# Shaping a minibinder against a bacterial cupin

A tryptophan, flanked by a glutamine and a tyrosine, sits in a loop of the target, a bacterial cupin type-2 domain-containing protein. This loop and the neighbouring strands form the site for a helical minibinder of 64 residues. Every structure and effect on binding described here comes from computation, not from measurement.

Target sequence: MVHNFFSDLPADLSAEVFEKLAGNHNVTIERIISHGQSTPAGQWYDQTQHEFVMLLKGEATLAFERGELVVLTPGDYLTILPHQKHRVASTSTHSETLWLAVFYD

Starting binder sequence: RLTESDIDYEGRKLQHQLMWQLRQRALAAVGGDPAAADRVVAAMPQEPIQREVEEYKRELREAQ

In silico complex, binder last:
């Protein structure tokens, strides 16, 4: 069945929504939907897998522990390495932000 | 049975939920002031959330 990445958004976006789209033993592919949420300052994600992340709609800023800020607009992507501490510093409050995330070893 | 990728996914979801809850409690404690809430959260140790997530992941592995 064909799905569309930009359709069928949840009605309740008071918290970020994480949806597994596909995967196997080594890979998880997710849609992440934000609307103004951010990671609290001083808290960091520290994960064992690589993460390829692409922003397809909206706007966001990622912060890294060493102080780098990365602004993403639609079409921008990057890879976050294992144990590279990061957080979502901001996401748009004016529209949904749609992220494609691929976690792999 | 759950793969390591599945367990990592469930762990990330729990971590997001715990961080969201932490911020909501901080907001309530400071009367809704976002900057004050962020300072409260920034002063808190990160290890308790990390331990809870790792414990949850361990429980998922053991349940299979």
């Amino acid at each position: 069945m064909v799905h569309n990445f930009f359709s069928d958004l949840p009605a309740d976006l008071s918290a970020e929504v994480f949806e597994k789209l596909a995967g196997n033993h080594n890979v998880t592919i997710e849609r992440i939907i934000s609307h103004g949420q951010s990671t609290p300052a001083g808290q960091w994600y520290d994960q064992t897998q690589h993460e390829f992340v692409m922003l397809l709609k909206g706007e966001a800023t990622l912060a890294f522990e060493r102080g780098e800020l990365v602004v993403l607009t639609p079409g921008d992507y990057l890879t976050i390495l294992p144990h590279q501490k990061h957080r979502v510093a901001s996401t748009s409050t004016h529209s949904e932000t749609l992220w494609l995330a691929v976690f792999y070893d | 049975r759950l793969t390591e990728s599945d367990i990592d996914y469930e762990g990330r979801k729990l971590q997001h939920q715990l961080m969201w809850q932490l911020r909501q409690r901080a907001l309530a404690a400071v009367g809704g002031d976002p900057a004050a809430a962020d300072r409260v959260v920034a002063a808190m140790p990160q290890e308790p959330i990390q331990r809870e997530v790792e414990e949850y992941k361990r429980e998922l592995r053991e349940a299979q």

Each trial mutates the working design, the best binder so far. Mutated positions always belong to the binder.

## Trial 1: serine 5 to alanine, tyrosine 9 to arginine

Q: How does the binder fare with these two mutations in its first helix?

A: Predicted binding is about the same, so neither is kept. Ala5 gives up serine's hydrogen bond to the backbone of target His25. Arg9 loses tyrosine's contacts with target Thr28 and the Lys20 backbone but forms a salt bridge with Glu30, which may compensate.

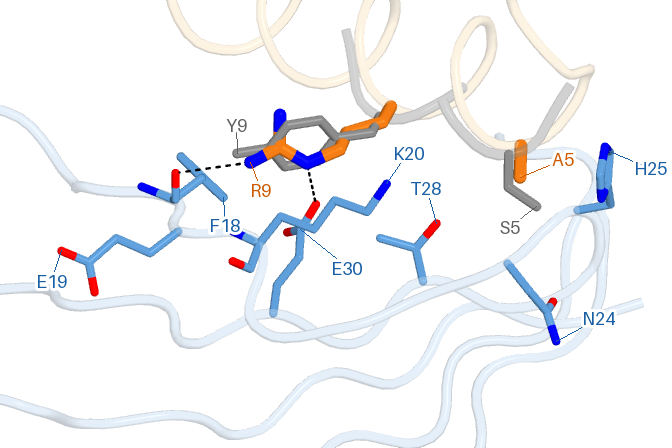
Tyrosine 9 to arginine and serine 5 to alanine near target Lys20, His25 and Glu30, with old side chains gray, new ones orange and target residues blue. Throughout, dashed lines are the polar contacts of just the one model drawn; the text follows the consensus of the predictions, so the two can differ.

## Trial 2: tryptophan 20 to glutamine

Q: What follows when a large ring gives way to an amide?

A: The mutation is expected to help and enters the working design. Trp20 rests against target Ala15, whereas Gln20 hydrogen-bonds to the backbone of target Ser38. Binder Arg23 gains a bond to that backbone too, while binder Ser5 and Lys13 reach target Asn24 and Phe18, respectively. A polar side chain may better suit the loop's available backbone groups.

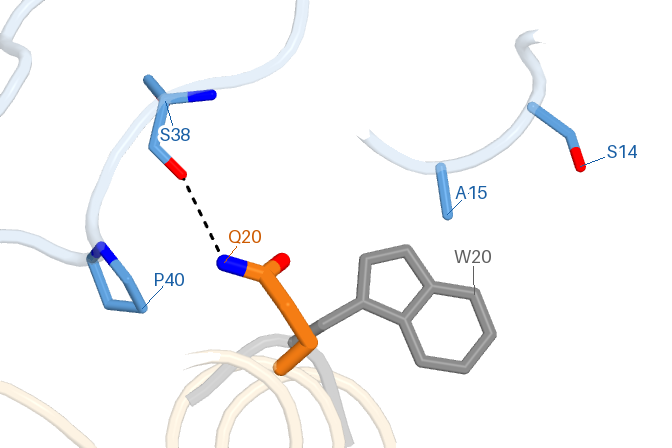
Tryptophan 20 to glutamine, with target Ala15, Ser38 and Pro40.

## Trial 3: tyrosine 9 to phenylalanine

Q: Does the hydroxyl at position 9 matter?

A: Removing it is expected to make little difference, and Tyr9 stays. The hydrogen bonds to the backbone of target Phe18 and Lys20 disappear, as does the one from binder Arg12 to target Gln49. The ring still lies against target Lys20, Thr28 and Glu30 and also meets Phe18 and Glu19, suggesting that packing is enough here.

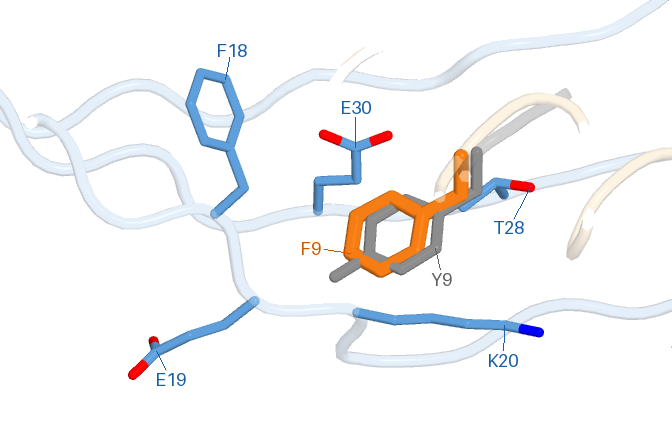
Tyrosine 9 to phenylalanine, with target Phe18, Lys20, Thr28 and Glu30.

## Trial 4: arginine 12 to aspartate

Q: What does reversing this charge do?

A: It is expected to hurt badly and is discarded. Arg12 forms a salt bridge with target Glu30, hydrogen-bonds to Gln49 and leans on Phe103. With Asp12, the binder cannot be placed reliably. A short acid would probably lose those contacts and repel the glutamate.

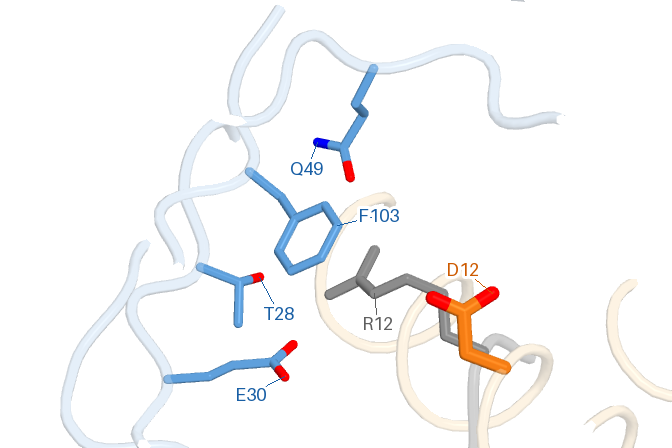
Arginine 12 to aspartate, laid onto the earlier design's pose, with target Glu30, Gln49 and Phe103.

## Trial 5: leucine 22 to valine, arginine 23 to glutamate

Q: How do a shorter side chain and an acid fare farther along the first helix?

A: Together they are expected to hurt, so the working design stands. Val22 loses leucine's slight contact with target Gln43, and Glu23 keeps target Pro40 but lacks arginine's hydrogen bonds to Ser38. Binder Gln15 and Met19 also lose contacts with this loop. Either mutation could be responsible.

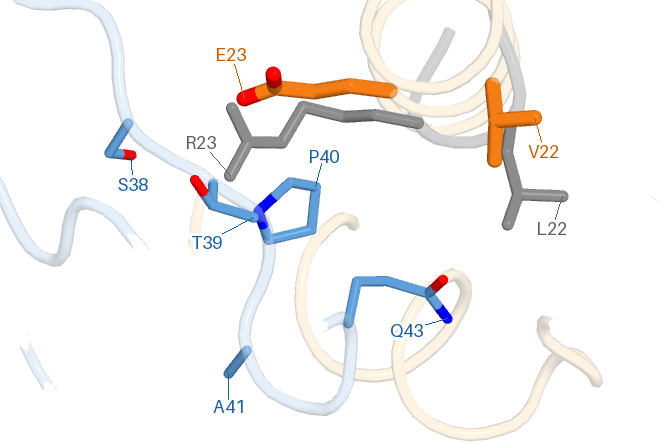
Arginine 23 to glutamate and leucine 22 to valine, with target Ser38, Pro40 and Gln43.

## Trial 6: aspartate 8 to arginine, arginine 12 to methionine, glutamine 15 to isoleucine

Q: What if arginine moves one helical turn earlier and two nonpolar residues come in?

A: The combination is expected to hurt severely and is dropped. No dependable binding arrangement emerges. Beforehand, binder Asp8 touches target Gln49, binder Arg12 pairs with target Glu30, and binder Gln15 meets target Trp44 and Tyr45. Losing the salt bridge is a plausible cause, though this trial does not isolate it.

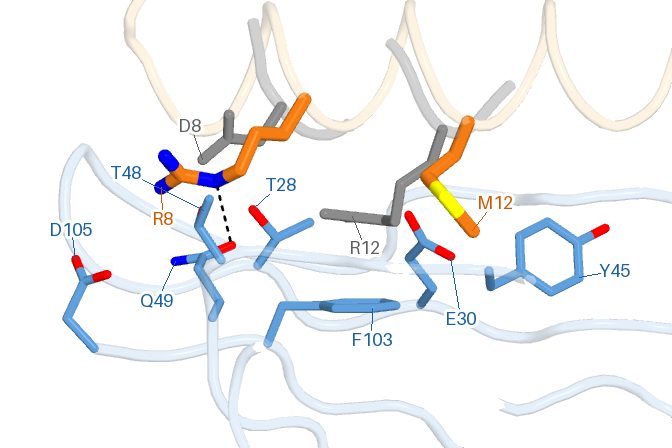
Arginine 12 to methionine and aspartate 8 to arginine, with target Glu30, Gln49 and Phe103.

## Trial 7: methionine 19 to phenylalanine, leucine 22 to methionine

Q: What comes of reshaping two hydrophobic side chains?

A: This pair is expected to help, and both are carried forward. Phe19 retains methionine's contacts with target Pro40, Gln43, Trp44 and Tyr45 and adds Thr39. Met22 settles against target Gln43, which leucine only grazes. The backbone of binder Met44 also bonds to that glutamine, although binder Gln15 loses its bond to target Trp44. Fuller coverage of the loop probably explains the pair's gain.

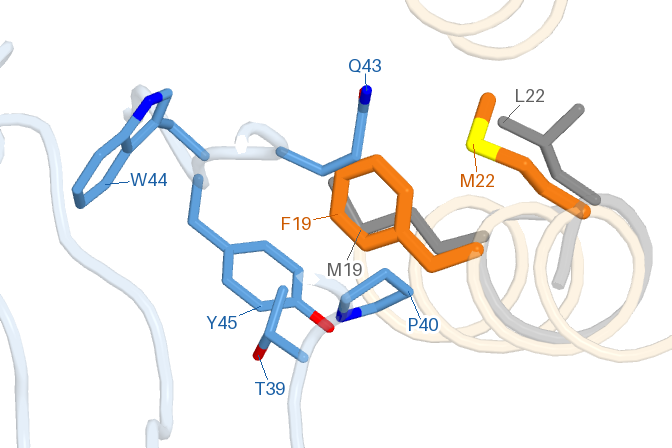
Methionine 19 to phenylalanine and leucine 22 to methionine, with target Thr39, Pro40, Gln43 and Tyr45.

## Trial 8: alanine 42 to leucine

Q: How does the second helix respond to more bulk?

A: Leucine is expected to hurt, so Ala42 remains. Leu42 presses on target Ala41, which alanine merely brushes, but hydrogen bonds are lost from binder Arg23 to the target Ser38 backbone and from binder Val41 to target Gln43. The branched side chain may shift how the loop is held.

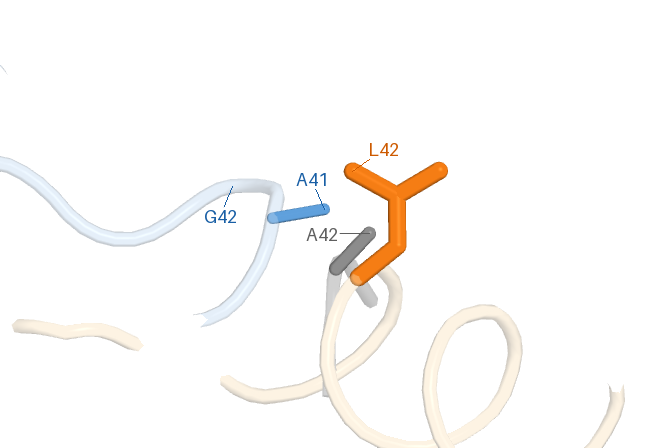
Alanine 42 to leucine, with target Ala41 and Gly42.

## Trial 9: phenylalanine 19 to valine, arginine 23 to phenylalanine, methionine 44 to histidine

Q: What happens when one ring leaves and two appear elsewhere?

A: The set is expected to hurt and is not adopted. Val19 reaches only target Pro40 and Gln43, losing Thr39, Trp44 and Tyr45. Phe23 lacks arginine's hydrogen bonds to target Ser38, and His44 loses the backbone bond to target Gln43. All three losses may contribute.

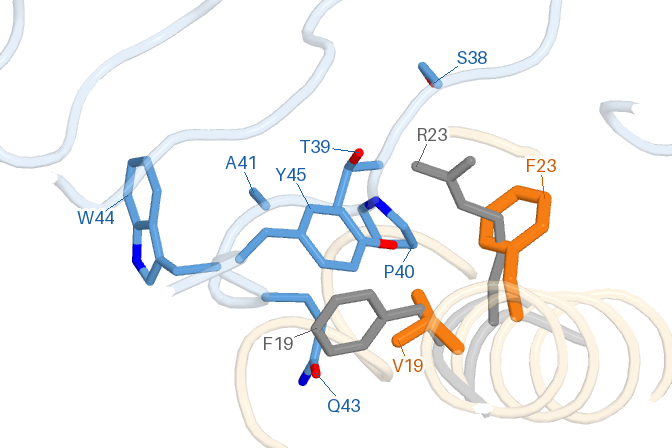
Phenylalanine 19 to valine and arginine 23 to phenylalanine, with target Ser38, Pro40, Gln43 and Tyr45.

## Trial 10: arginine 12 to lysine

Q: Can one positive side chain stand in for another?

A: The swap is expected to hurt greatly, and Arg12 stays. The lysine variant has no trustworthy placement on the target. Charge alone therefore seems insufficient: arginine's flat guanidinium group can share hydrogen bonds between target Glu30 and Gln49 while the side chain rests on Phe103, an arrangement lysine probably cannot match.

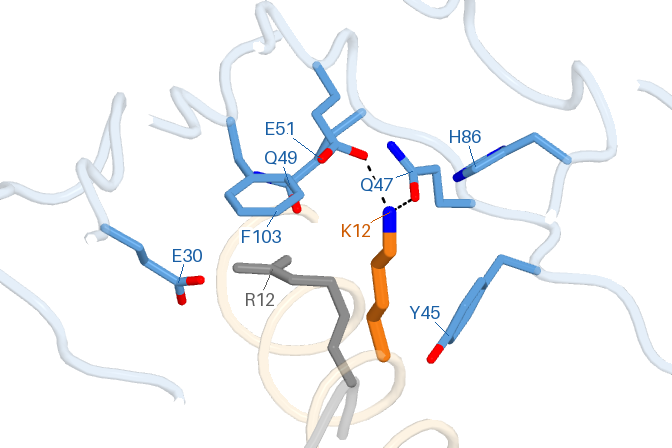
Arginine 12 to lysine, with target Glu30, Gln49 and Phe103.

## Trial 11: tyrosine 9 to lysine

Q: How does a flexible, charged chain compare with the ring?

A: Lysine is expected to hurt and is set aside. It touches target Lys20 and Glu30 but loses Thr28 and tyrosine's hydrogen bonds to the target backbone. Binder Arg12 also loses its bond to target Gln49. Since phenylalanine is tolerated, as is arginine alongside Ala5, this surface may prefer a broad, flat group.

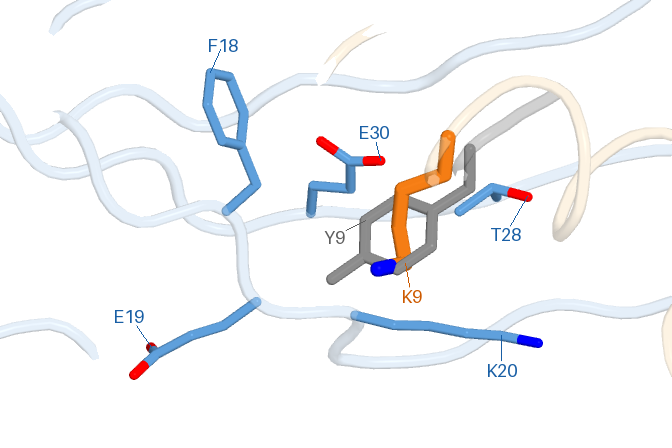
Tyrosine 9 to lysine, with target Lys20, Thr28 and Glu30.

## Trial 12: aspartate 8 to glutamate, arginine 12 to lysine, phenylalanine 19 to valine

Q: What do two charge-preserving mutations and a smaller residue 19 do together?

A: They are expected to hurt a great deal, and none is retained. The binder's position becomes too uncertain to assign contacts. Asp8 only skims target Thr48 and Gln49, whereas Arg12 and Phe19 are closely engaged. Lys12 alone causes a large predicted loss, so it could account for this one.

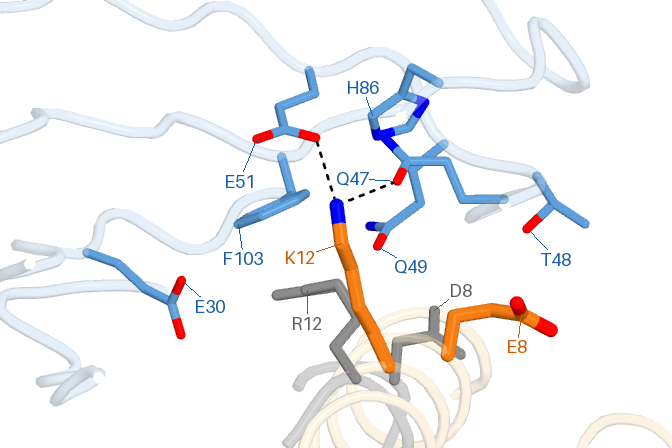
Arginine 12 to lysine and aspartate 8 to glutamate, with target Glu30, Thr48, Gln49 and Phe103.

## Trial 13: valine 41 to threonine

Q: What is the effect of trading a methyl group for a hydroxyl?

A: Threonine is expected to help and joins the working design. It preserves valine's packing against target Pro40 and backbone bond to Gln43, and adds a hydrogen bond to the backbone of target Ala41. Binder Asp38 and Ala42 now engage that alanine too. Binder Met22 reaches target Pro40, while binder Arg23 loses contacts with the loop. The benefit plausibly comes from adding a polar group without changing shape.

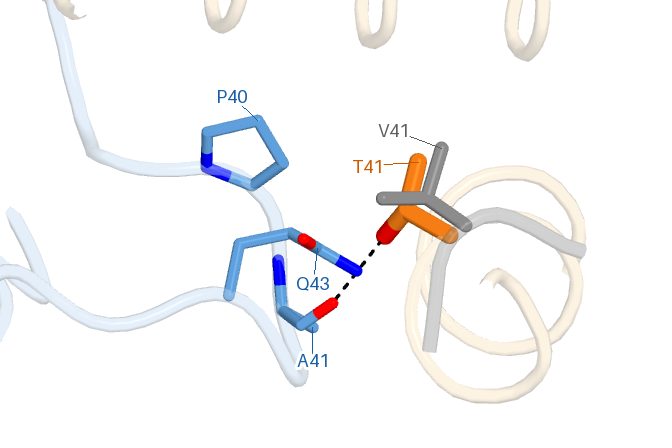
Valine 41 to threonine, with target Pro40, Ala41 and Gln43.

## Trial 14: phenylalanine 19 to arginine

Q: How does position 19 take to a charge?

A: Arginine is expected to hurt sharply, leaving Phe19 in place. Arg19 gains a hydrogen bond to the backbone of target Trp44 but stops packing against Thr39, Trp44 and Tyr45. Binder Met22 and Thr41 lose loop contacts as well. The new bond apparently cannot repay the lost packing and the cost of partly burying a charge.

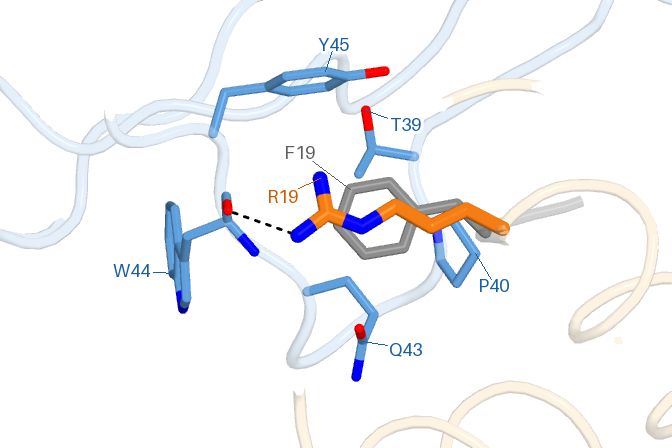
Phenylalanine 19 to arginine, with target Pro40, Trp44 and Tyr45.

## Trial 15: serine 5 to alanine, lysine 13 to arginine, glutamine 50 to asparagine

Q: What do three conservative mutations add up to?

A: They are expected to help, and all three are kept. Ala5 loses a hydrogen bond to the backbone of target Asn24, Arg13 touches target Phe18 more lightly than lysine does, and position 50 has no lasting target contact either way. Binder Ala42 gains packing against target Ala41, but the contacts do not clearly explain the improvement.

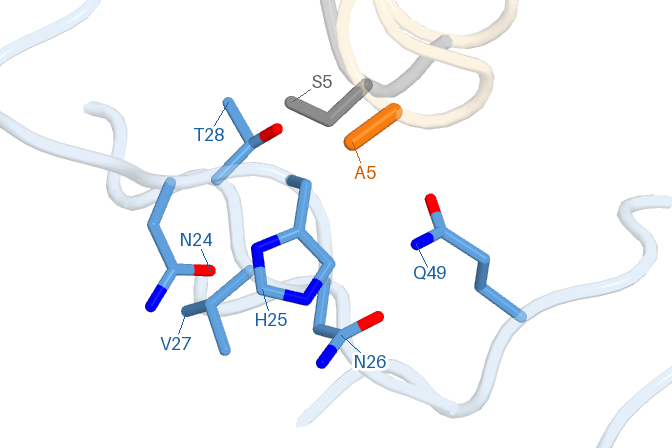
Serine 5 to alanine, with target Asn24, His25 and Thr28.

## Trial 16: glutamine 15 to leucine, methionine 44 to leucine

Q: How does leucine serve at these two positions?

A: Little change in binding is expected, and the working design stays as it is. Leu15 lies against target Tyr45 as glutamine does. Leu44 keeps the bond to target Gln43, which uses the binder's backbone and so need not depend on methionine. Binder Ala42 loses its packing, without evident cost.

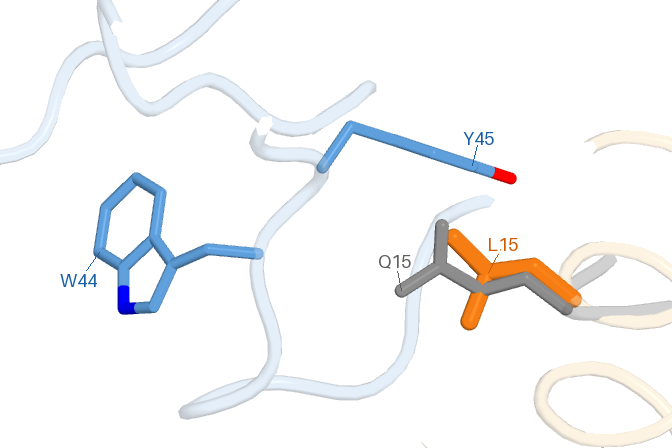
Glutamine 15 to leucine, with target Trp44 and Tyr45.

## Trial 17: alanine 42 to arginine

Q: What does a long, charged side chain do here?

A: The expected effect is neutral, so alanine stays. Both residues pack against target Ala41 and share a backbone-to-backbone hydrogen bond with it. Size alone thus seems not to explain leucine's result in trial 8, although that trial uses an earlier working design.

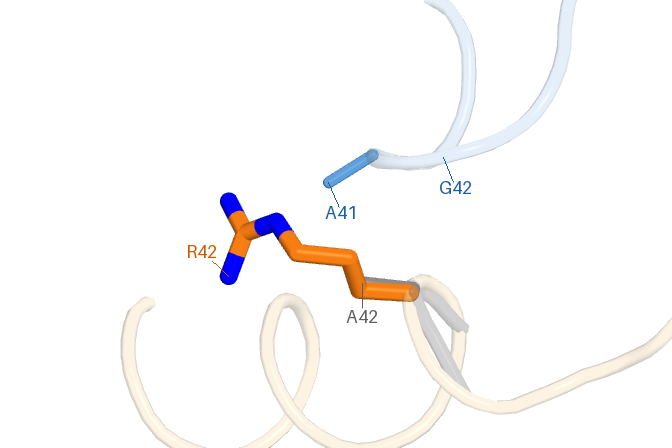
Alanine 42 to arginine, with target Ala41 and Gly42.

## Trial 18: proline 48 to aspartate

Q: Does replacing a proline in the third helix alter binding?

A: It is expected neither to help nor to hurt, and Pro48 remains. Neither residue makes consistent contact with the target, which probably explains the indifference.

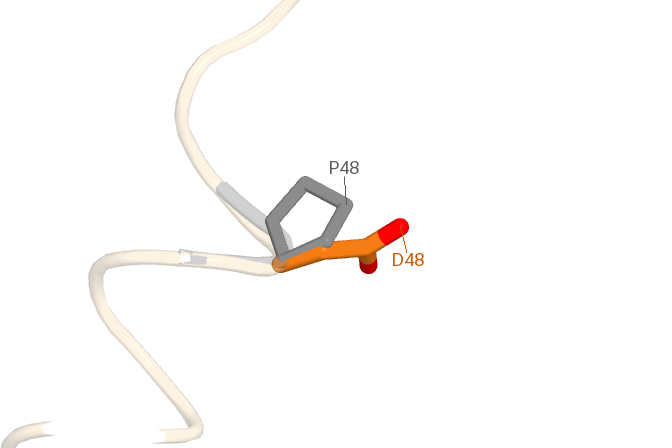
Proline 48 to aspartate, with no target residue close enough to be drawn.

## Trial 19: phenylalanine 19 to methionine, methionine 22 to leucine

Q: How do the starting residues at these positions fare in the present working design?

A: Restoring them is expected to hurt, so Phe19 and Met22 stay. Met19 loses target Thr39, and Leu22 loses target Pro40. This agrees with trial 7 in suggesting that broader loop packing matters, again without separating the two mutations.

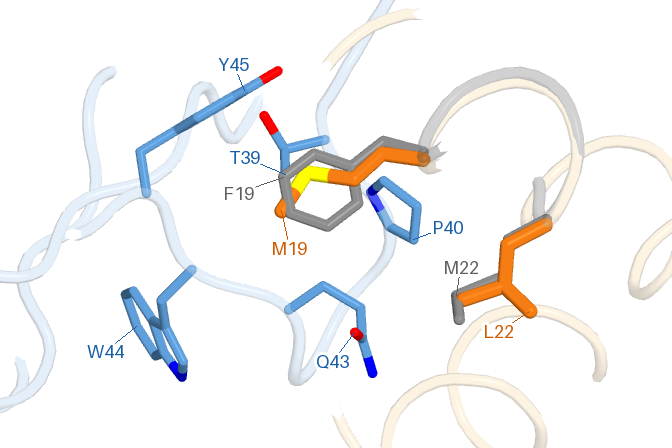
Phenylalanine 19 to methionine and methionine 22 to leucine, with target Thr39, Pro40 and Gln43.

## The resulting design

The best design overall comes from trial 15, with a confidently modelled interface and far better predicted binding than the start. Its new residues are Ala5, Arg13, Phe19, Gln20, Met22, Thr41 and Asn50.

Final binder sequence: RLTEADIDYEGRRLQHQLFQQMRQRALAAVGGDPAAADRVTAAMPQEPINREVEEYKRELREAQ

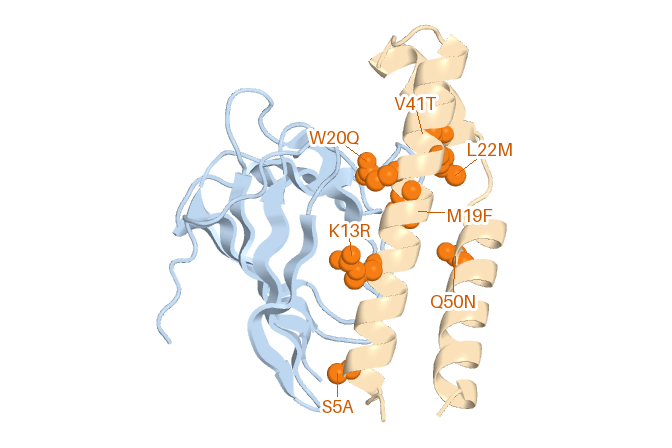
The whole final complex, with the target pale blue, the binder pale orange and side chains that differ from the start as orange spheres.

## What this target wants from a binder

On the strand side, the predictions most strongly favor arginine at binder position 12, meeting target Glu30, Phe103 and nearby Gln49. Every variant lacking it fares far worse, even with lysine. Binder position 9 appears to suit a flat side chain, such as tyrosine or phenylalanine, across target Lys20, Thr28 and Glu30.

Along the target loop from Ser38 to Tyr45, the predictions favor hydrophobic coverage by binder Phe19 together with Met22. Around that patch they favor polar groups able to reach the loop's backbone: glutamine over tryptophan at position 20, and threonine over valine at 41.

They disfavor lysine at binder position 9, arginine at 19 and leucine at 42. Valine at 19 or 22 and replacements of Arg23 also look risky, though these are tested only in combinations. Leucine at both 15 and 44, arginine at 42 and aspartate at 48 are tolerated without predicted gain.